Engineer: The target is the transcriptional regulator AbiEi antitoxin N-terminal domain-containing protein from Pseudomonadota.

Target sequence: MQQTAWGAWDWWLLYASNERAMFEVLQDVPAKESIYEADVLMQGLGNLRPARVTTLLKACASVKVKRLFLALAERHQHQWLAHLDLAEVDLGKGKRMLAPGGKLHPKYLITLPADLDDHTR

Starting minibinder: DRLDPFEDPSYLNLSSKEFKKVFKKASKEVEREGEQATSEEEYRRYRKESLMLSGYENKYEKAKAAEAAQ

Structure prediction before any mutation:
Amino acid sequence: MQQTAWGAWDWWLLYASNERAMFEVLQDVPAKESIYEADVLMQGLGNLRPARVTTLLKACASVKVKRLFLALAERHQHQWLAHLDLAEVDLGKGKRMLAPGGKLHPKYLITLPADLDDHTR
Amino acid sequence: DRLDPFEDPSYLNLSSKEFKKVFKKASKEVEREGEQATSEEEYRRYRKESLMLSGYENKYEKAKAAEAAQ
Repeated sequence: MQQTAWGAWDWWLLYASNERAMFEVLQDVPAKESIYEADVLMQGLGNLRPARVTTLLKACASVKVKRLFLALAERHQHQWLAHLDLAEVDLGKGKRMLAPGGKLHPKYLITLPADLDDHTR
Repeated sequence: DRLDPFEDPSYLNLSSKEFKKVFKKASKEVEREGEQATSEEEYRRYRKESLMLSGYENKYEKAKAAEAAQ
């Protein structure tokens, strides 16, 4: 478990929650999980709890995972997104390339596949 | 299997009571099998199924809210 995006914290005891599960999926993107499937999974997460999402965002060490989470959530316009407290969430600096040849998300500065909008919306 | 009741959109027509019963059964099966996973690949599969169930529940709730708003 040394290779987790969450540093030394052992959060496996919380993995029953969908908030935690979604972060873990994104940790495995793109090497072990498809970004397209991750987008479909995020589409269905309309009932996430903002305080728990905020806790996970603050604890997450991976700029990639945090940016993916927020970019995918914003694509689906989830109501809980507006209730997140992002003031102390470190989103890093500069652009991040998830996949070569992708389209840059204008707010979170991470590239996503150009055909993602055609697949889900 | 565990998600078979949701492969067809007919679950959207279930009453709230029927949906809760089907959803609870599927959720317990996915949770139990995830807790018994012996490999990372098995864990990731059951984790994904839990997220998929949340998606089916969300779609059901949206469909019922839309019907109520008519």

All structures and binding effects here are computed predictions, not measurements.

The first round is p.Arg47Asn. In the binder's third helix, Arg47 lies against target Ala21, Glu24 and Val25 and forms salt bridges with Glu24, Asp28 and Glu33. What happens?

Analyst: It is expected to hurt. Asn47 keeps only the Ala21 contact, and binder Tyr43 loses its hydrogen bond to target Glu24. Binder Arg44 picks up Asp28, but that apparently cannot replace the lost charge pairs. The starting design remains the baseline.

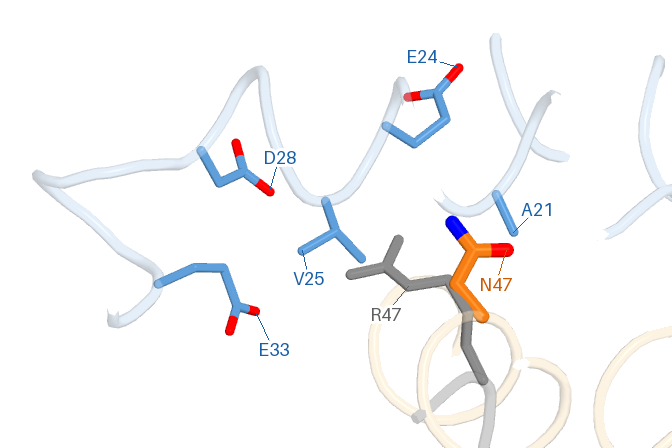
Binder p.Arg47Asn with target Ala21, Glu24, Val25, Asp28 and Glu33, showing the old side chain in gray, the new in orange and target residues in blue. Throughout, dashed lines are the polar contacts of just the one model drawn; the text goes by what most predictions agree on, which may be fewer bonds.

Engineer: What about p.Arg44Gln + p.Ser50Thr? Arg44 sits near the similarly charged target Lys32, and Ser50 hydrogen-bonds to target Asn18.

Analyst: The pair is expected to reduce affinity sharply. No reliable binding arrangement emerges, so neither mutation can be singled out.

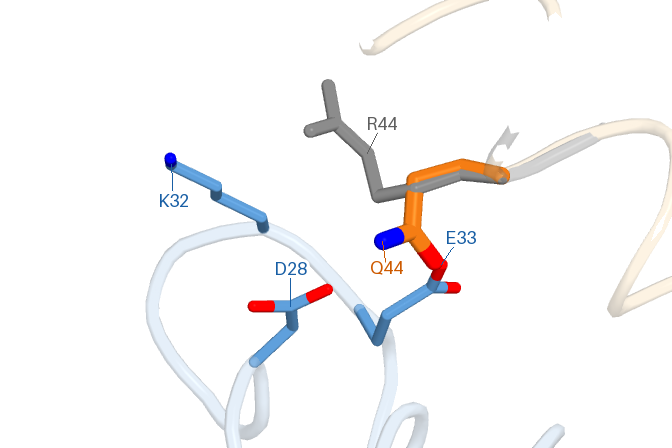
Binder p.Arg44Gln, overlaid on the earlier pose, with target Asp28, Lys32 and Glu33.

Engineer: And p.Arg47Ala, at the arginine that pairs with the target's acidic patch?

Analyst: That is expected to hurt badly. Ala47 touches only target Ala21, the binder shifts, and its Glu40 and Tyr43 lose their bonds to target Lys32 and Glu24. A methyl group offers the acids neither charge nor hydrogen bonds, which probably explains it.

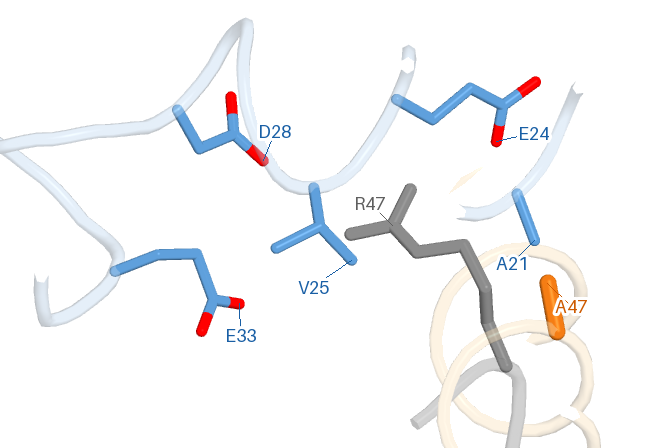
Binder p.Arg47Ala with target Ala21, Glu24, Val25, Asp28 and Glu33.

Engineer: Next is p.Leu51Pro + p.Asn58Ile. Leu51 nestles among target Asn18, Ala21, Met22, Leu41 and Leu45, while Asn58 rests on target Gly44.

Analyst: Together they are expected to reduce affinity greatly, and the complex becomes uncertain. Proline could disrupt the third helix and vacate a hydrophobic patch, though Ile58 may share the blame.

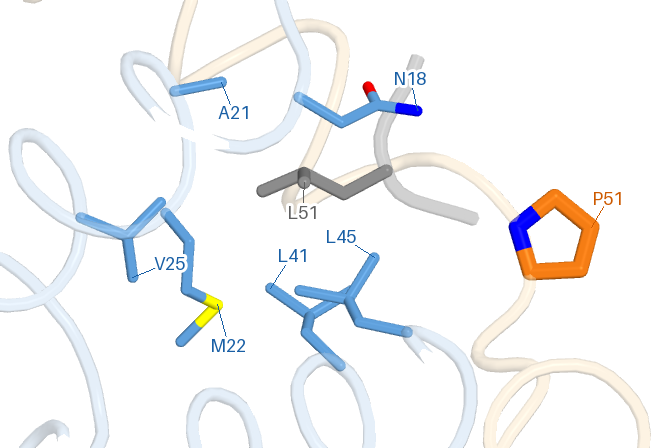
Binder p.Leu51Pro, overlaid on the earlier pose, with target Asn18, Ala21, Met22, Val25, Leu41 and Leu45.

Engineer: How does p.Asn58Asp + p.Glu61Gln fare? Besides Asn58's contact with target Gly44, Glu61 hydrogen-bonds to the target's Asn47.

Analyst: It is expected to make little difference, so the baseline stays. Asp58 only grazes target Gln43, Gly44 and Gly46, and Gln61 has no lasting contact. The Glu61 hydrogen bond seems dispensable.

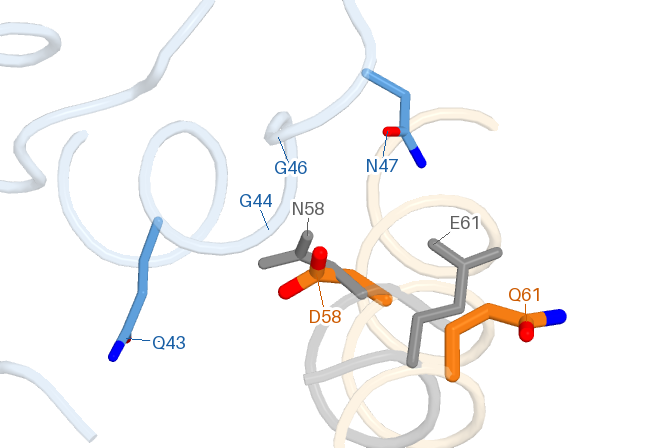
Binder p.Asn58Asp + p.Glu61Gln with target Gln43, Gly44, Gly46 and Asn47.

Engineer: Take p.Ser50Ile + p.Ser54Ala. Both serines hydrogen-bond to target Asn18.

Analyst: This pair is expected to enhance affinity and becomes the baseline. Ile50 brushes target Ala16 and Asn18, Ala54 brushes Asn18, Gly44 and Leu45, and binder Tyr43 leaves target Tyr15. Such light contacts don't explain the gain. Both new residues favor helices more than serine does, which may matter, but their effects can't be separated.

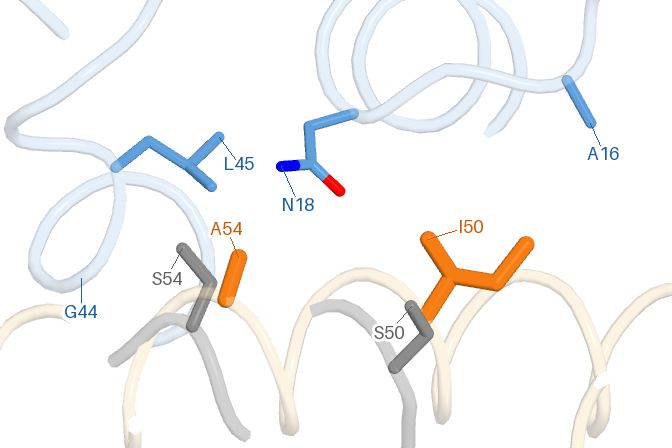
Binder p.Ser50Ile + p.Ser54Ala with target Ala16, Asn18, Gly44 and Leu45.

Engineer: What of p.Thr38Gly? Thr38, in the loop before the third helix, only skims target Trp9.

Analyst: Predicted affinity is about the same, and the mutation isn't kept. Gly38 makes no stable contact. The binder shifts, bringing its Glu35, Glu40 and Tyr43 against target Leu14, Trp6 and Trp9 respectively, without evident benefit.

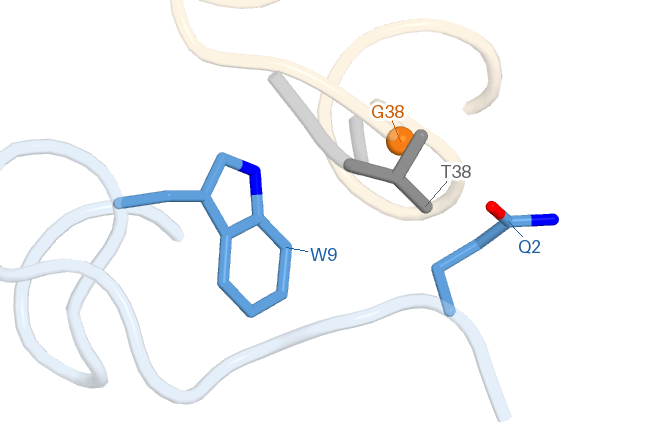
Binder p.Thr38Gly with target Gln2 and Trp9.

Engineer: Now p.Lys48Asn + p.Leu51Phe. Lys48 forms salt bridges with target Glu33 and Glu37 and leans on Leu41, while Leu51 occupies the hydrophobic patch.

Analyst: They are expected to hurt severely. Phe51 still reaches the patch and adds target Val25, but Asn48 loses touch with the target. The binder moves, breaking its Glu40 salt bridge to target Lys32. Lost charge pairing or the bulkier ring could be responsible.

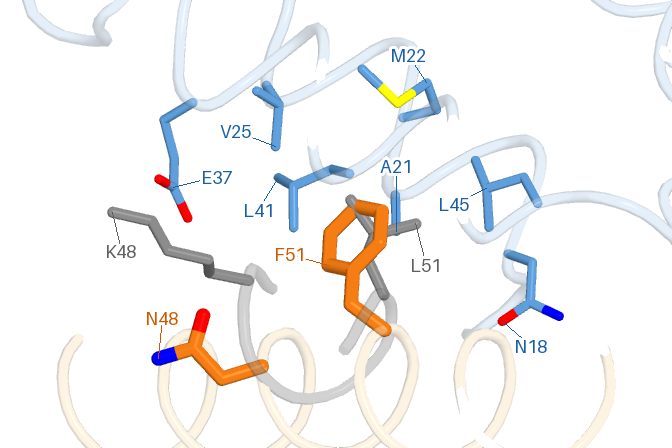
Binder p.Lys48Asn + p.Leu51Phe with target Asn18, Ala21, Met22, Val25, Glu37, Leu41 and Leu45.

Engineer: What does p.Glu35Arg do? Glu35, in the second helix, lies against target Leu13.

Analyst: It is expected neither to help nor to hurt, and the baseline holds. Arg35 just grazes target Leu14. Tolerance of a charge reversal suggests a peripheral position.

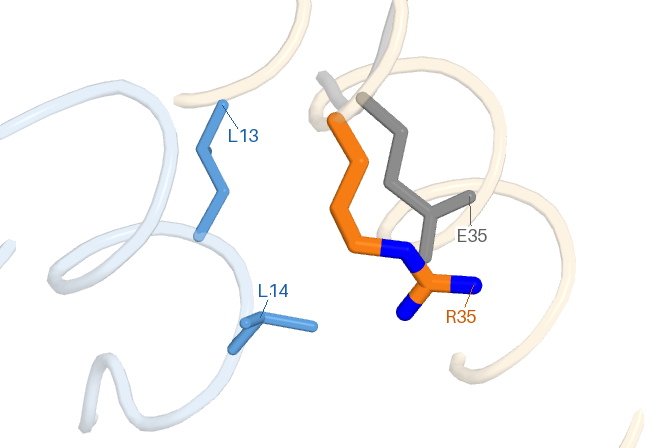
Binder p.Glu35Arg with target Leu13 and Leu14.

Engineer: Consider p.Ala37Val + p.Arg47Lys. Loop residue Ala37 lightly touches target Trp9, and Arg47 bridges to target Glu24, Asp28 and Glu33.

Analyst: This is expected to reduce affinity steeply, leaving no trustworthy pose. Lysine keeps the charge without arginine's broad hydrogen-bonding group, but valine might equally disturb the loop.

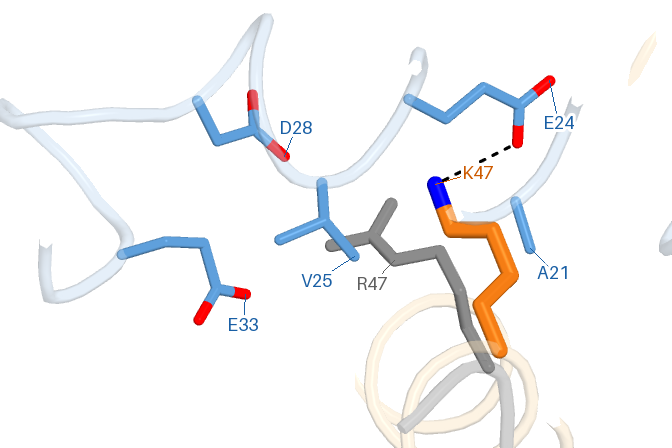
Binder p.Arg47Lys with target Ala21, Glu24, Val25, Asp28 and Glu33.

Engineer: And p.Lys48Asn alone, replacing the partner of target Glu33 and Glu37?

Analyst: Even alone, it is expected to hurt badly. Asn48 holds no contact and the binder docks differently, probably because a short, neutral side chain cannot pair with those glutamates. This could account for the earlier loss alongside Phe51, leaving phenylalanine's own effect unknown.

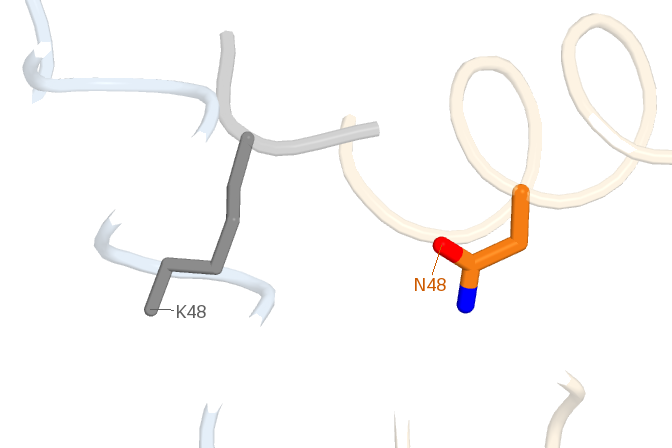
Binder p.Lys48Asn, with the old binder overlaid on the new pose and no target residue near enough to draw.

Engineer: How about p.Glu35Leu + p.Leu51Ser? Glu35 touches target Leu13, and Leu51 sits against target Met22, Leu41 and their neighbors.

Analyst: The combination is expected to reduce affinity drastically, with no dependable placement of the binder. A small, polar serine plausibly leaves the hydrophobic patch uncovered, although Leu35 could contribute.

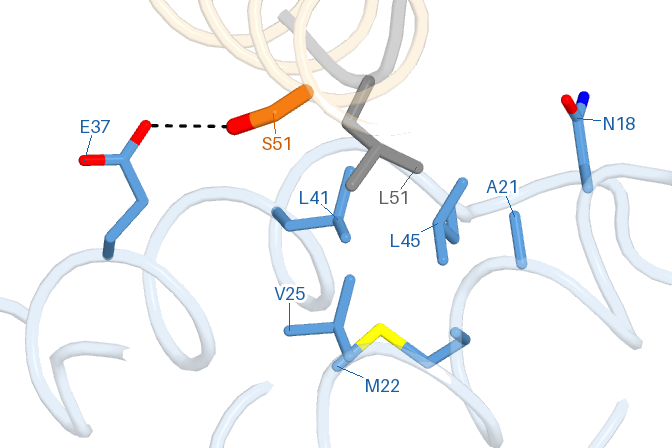
Binder p.Leu51Ser with target Asn18, Ala21, Met22, Val25, Glu37, Leu41 and Leu45.

Engineer: Then p.Gly55Glu, where the third helix just brushes target Gly44?

Analyst: It is expected to hurt. Glu55 presses on Gly44 and gains a salt bridge to target Arg121, yet the binder shifts. Perhaps there is too little room here, and accommodating the side chain costs more than the bridge returns.

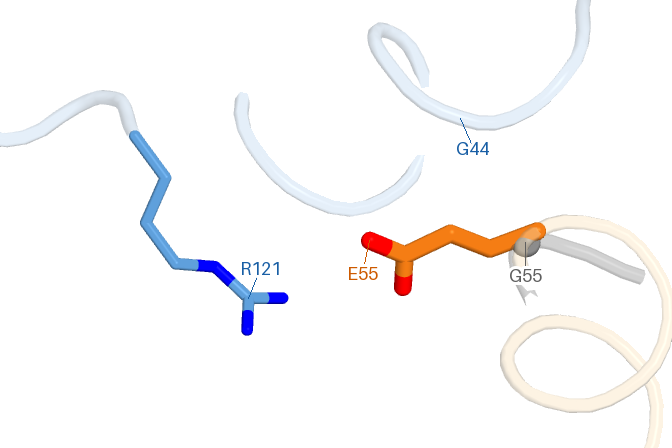
Binder p.Gly55Glu with target Gly44 and Arg121.

Engineer: Next comes p.Glu35Ile + p.Arg44Gly. Glu35 rests on target Leu13, and Arg44 is close to target Lys32.

Analyst: These are expected to hurt a great deal, and no convincing complex forms. Glycine may loosen the third helix, and isoleucine may suit position 35 poorly. The round can't distinguish the two.

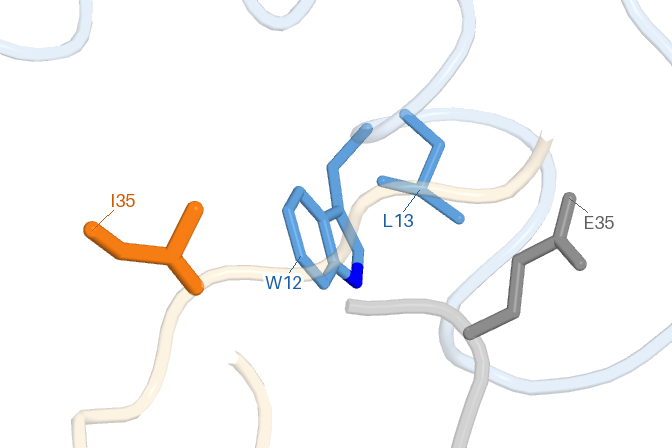
Binder p.Glu35Ile, overlaid on the earlier pose, with target Trp12 and Leu13.

Engineer: What about p.Asn58Leu, at the residue resting on target Gly44?

Analyst: That single mutation is expected to reduce affinity sharply, and the binder's position becomes uncertain. Since aspartate was tolerated, this spot may need a polar side chain beside the target's backbone.

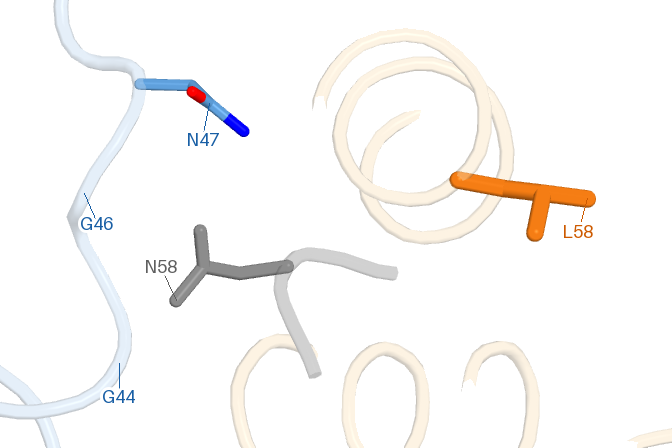
Binder p.Asn58Leu, overlaid on the earlier pose, with target Gly44, Gly46 and Asn47.

Engineer: Now p.Arg47Asn on the baseline carrying Ile50 and Ala54. Arg47 still contacts target Ala21 and Val25 and bridges to Glu24, Asp28 and Glu33.

Analyst: This time it is expected to help, and it joins the baseline. Binder Asn47 keeps target Ala21 and hydrogen-bonds to Glu24. Binder Arg44 settles against target Asp28 and Glu33, and Ile50 against Ala21. The mutation was unfavorable in the starting design, so the changes at 50 and 54 presumably let the helix seat in a way that suits the shorter side chain.

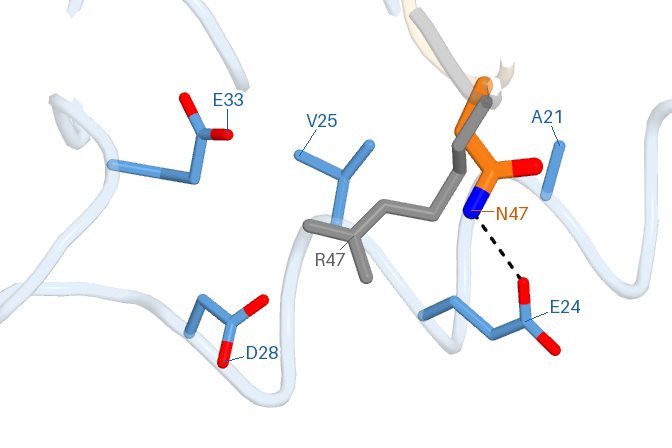
Binder p.Arg47Asn with target Ala21, Glu24, Val25, Asp28 and Glu33.

Engineer: How does p.Lys48Met do? Lys48 now lies along target Glu33 and forms salt bridges with it and Glu37.

Analyst: It is expected to reduce affinity. Met48 contacts target Val25 and Leu41, and binder Leu51 also reaches Val25, but the salt bridges are gone. As with asparagine here, losing the positive charge is the likely cost.

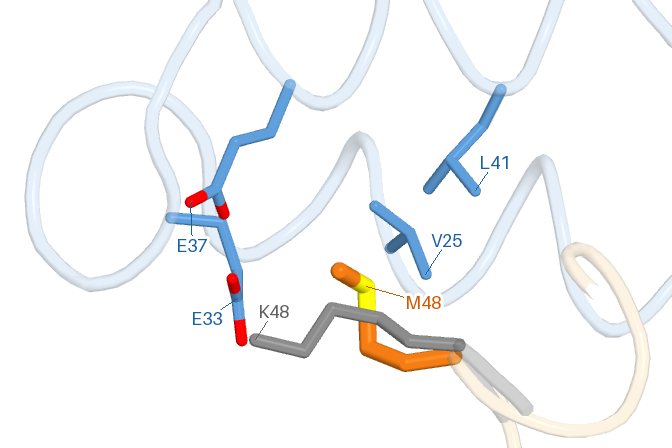
Binder p.Lys48Met with target Val25, Glu33, Glu37 and Leu41.

Engineer: And p.Asn58Gln, again at the contact with target Gly44?

Analyst: Affinity is expected to stay much the same, so Asn58 remains. Gln58 keeps that contact and hydrogen-bonds to the backbone of target Gln43 and Gly46. That fits a preference for polar residues, though the added bonds bring no clear gain.

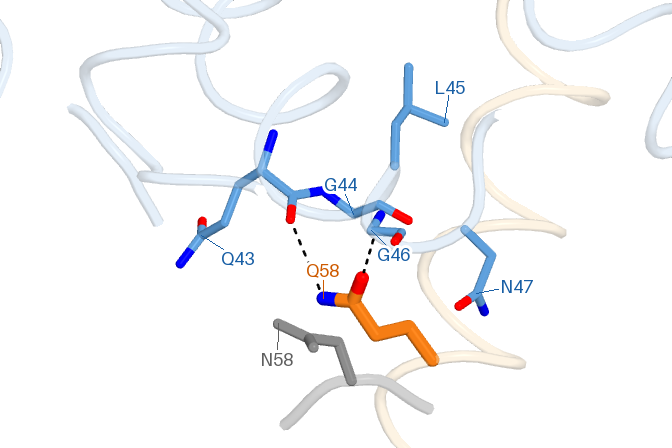
Binder p.Asn58Gln with target Gln43, Gly44, Leu45, Gly46 and Asn47.

Engineer: What about p.Arg44Trp + p.Ile50Val? Arg44 lies against target Asp28, Lys32 and Glu33, with a salt bridge to Glu33, and Ile50 contacts target Asn18 and Ala21.

Analyst: They are expected to hurt heavily. Trp44 keeps Asp28 and Lys32 but loses Glu33, Val50 loses Ala21, and the binder shifts. Either the missing salt bridge or the thinner packing could be responsible.

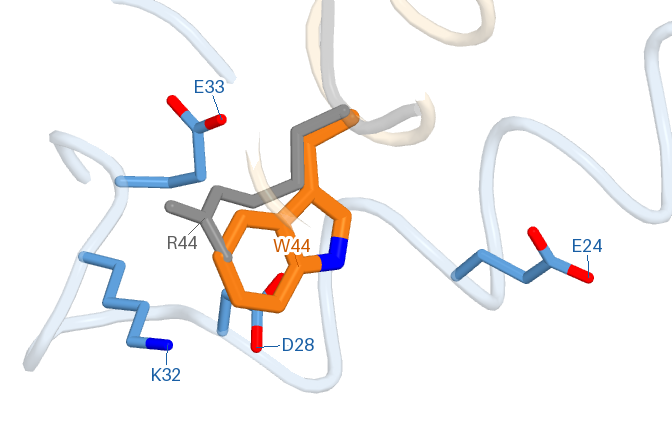
Binder p.Arg44Trp with target Glu24, Asp28, Lys32 and Glu33.

Engineer: Which design comes out best overall?

Analyst: The one carrying p.Arg47Asn + p.Ser50Ile + p.Ser54Ala. It is expected to enhance affinity greatly over the start, and its interface is predicted with confidence.

Final sequence: DRLDPFEDPSYLNLSSKEFKKVFKKASKEVEREGEQATSEEEYRRYNKEILMLAGYENKYEKAKAAEAAQ

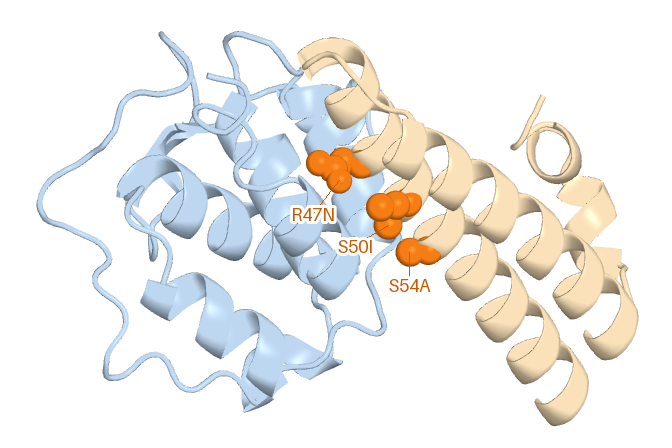
The whole final complex, with the target in pale blue, the binder in pale orange and side chains that differ from the start as orange spheres.

Engineer: So what does this target want from a binder?

Analyst: The predictions favor a helix that covers a hydrophobic patch and pairs with the acids beside it. Binder Leu51 sits on target Ala21, Met22, Leu41 and Leu45, with Ile50 and Ala54 favored together nearby. Position 48 wants a long, positive side chain for target Glu33 and Glu37. Binder Arg44 also pairs with Glu33, while Glu40 pairs with target Lys32 and Tyr43 hydrogen-bonds to target Glu24. Keeping Arg44 and Leu51 looks prudent, though neither was changed alone.

At binder position 47, asparagine is favored only with Ile50 and Ala54 present, and arginine does better without them. Position 58 appears to need a polar residue, while Thr38 and Glu61 seem to matter little. The predictions argue against neutral residues at 48, alanine at 47, glutamate at 55 and leucine at 58, and against assuming that an extra salt bridge or hydrogen bond makes a better design.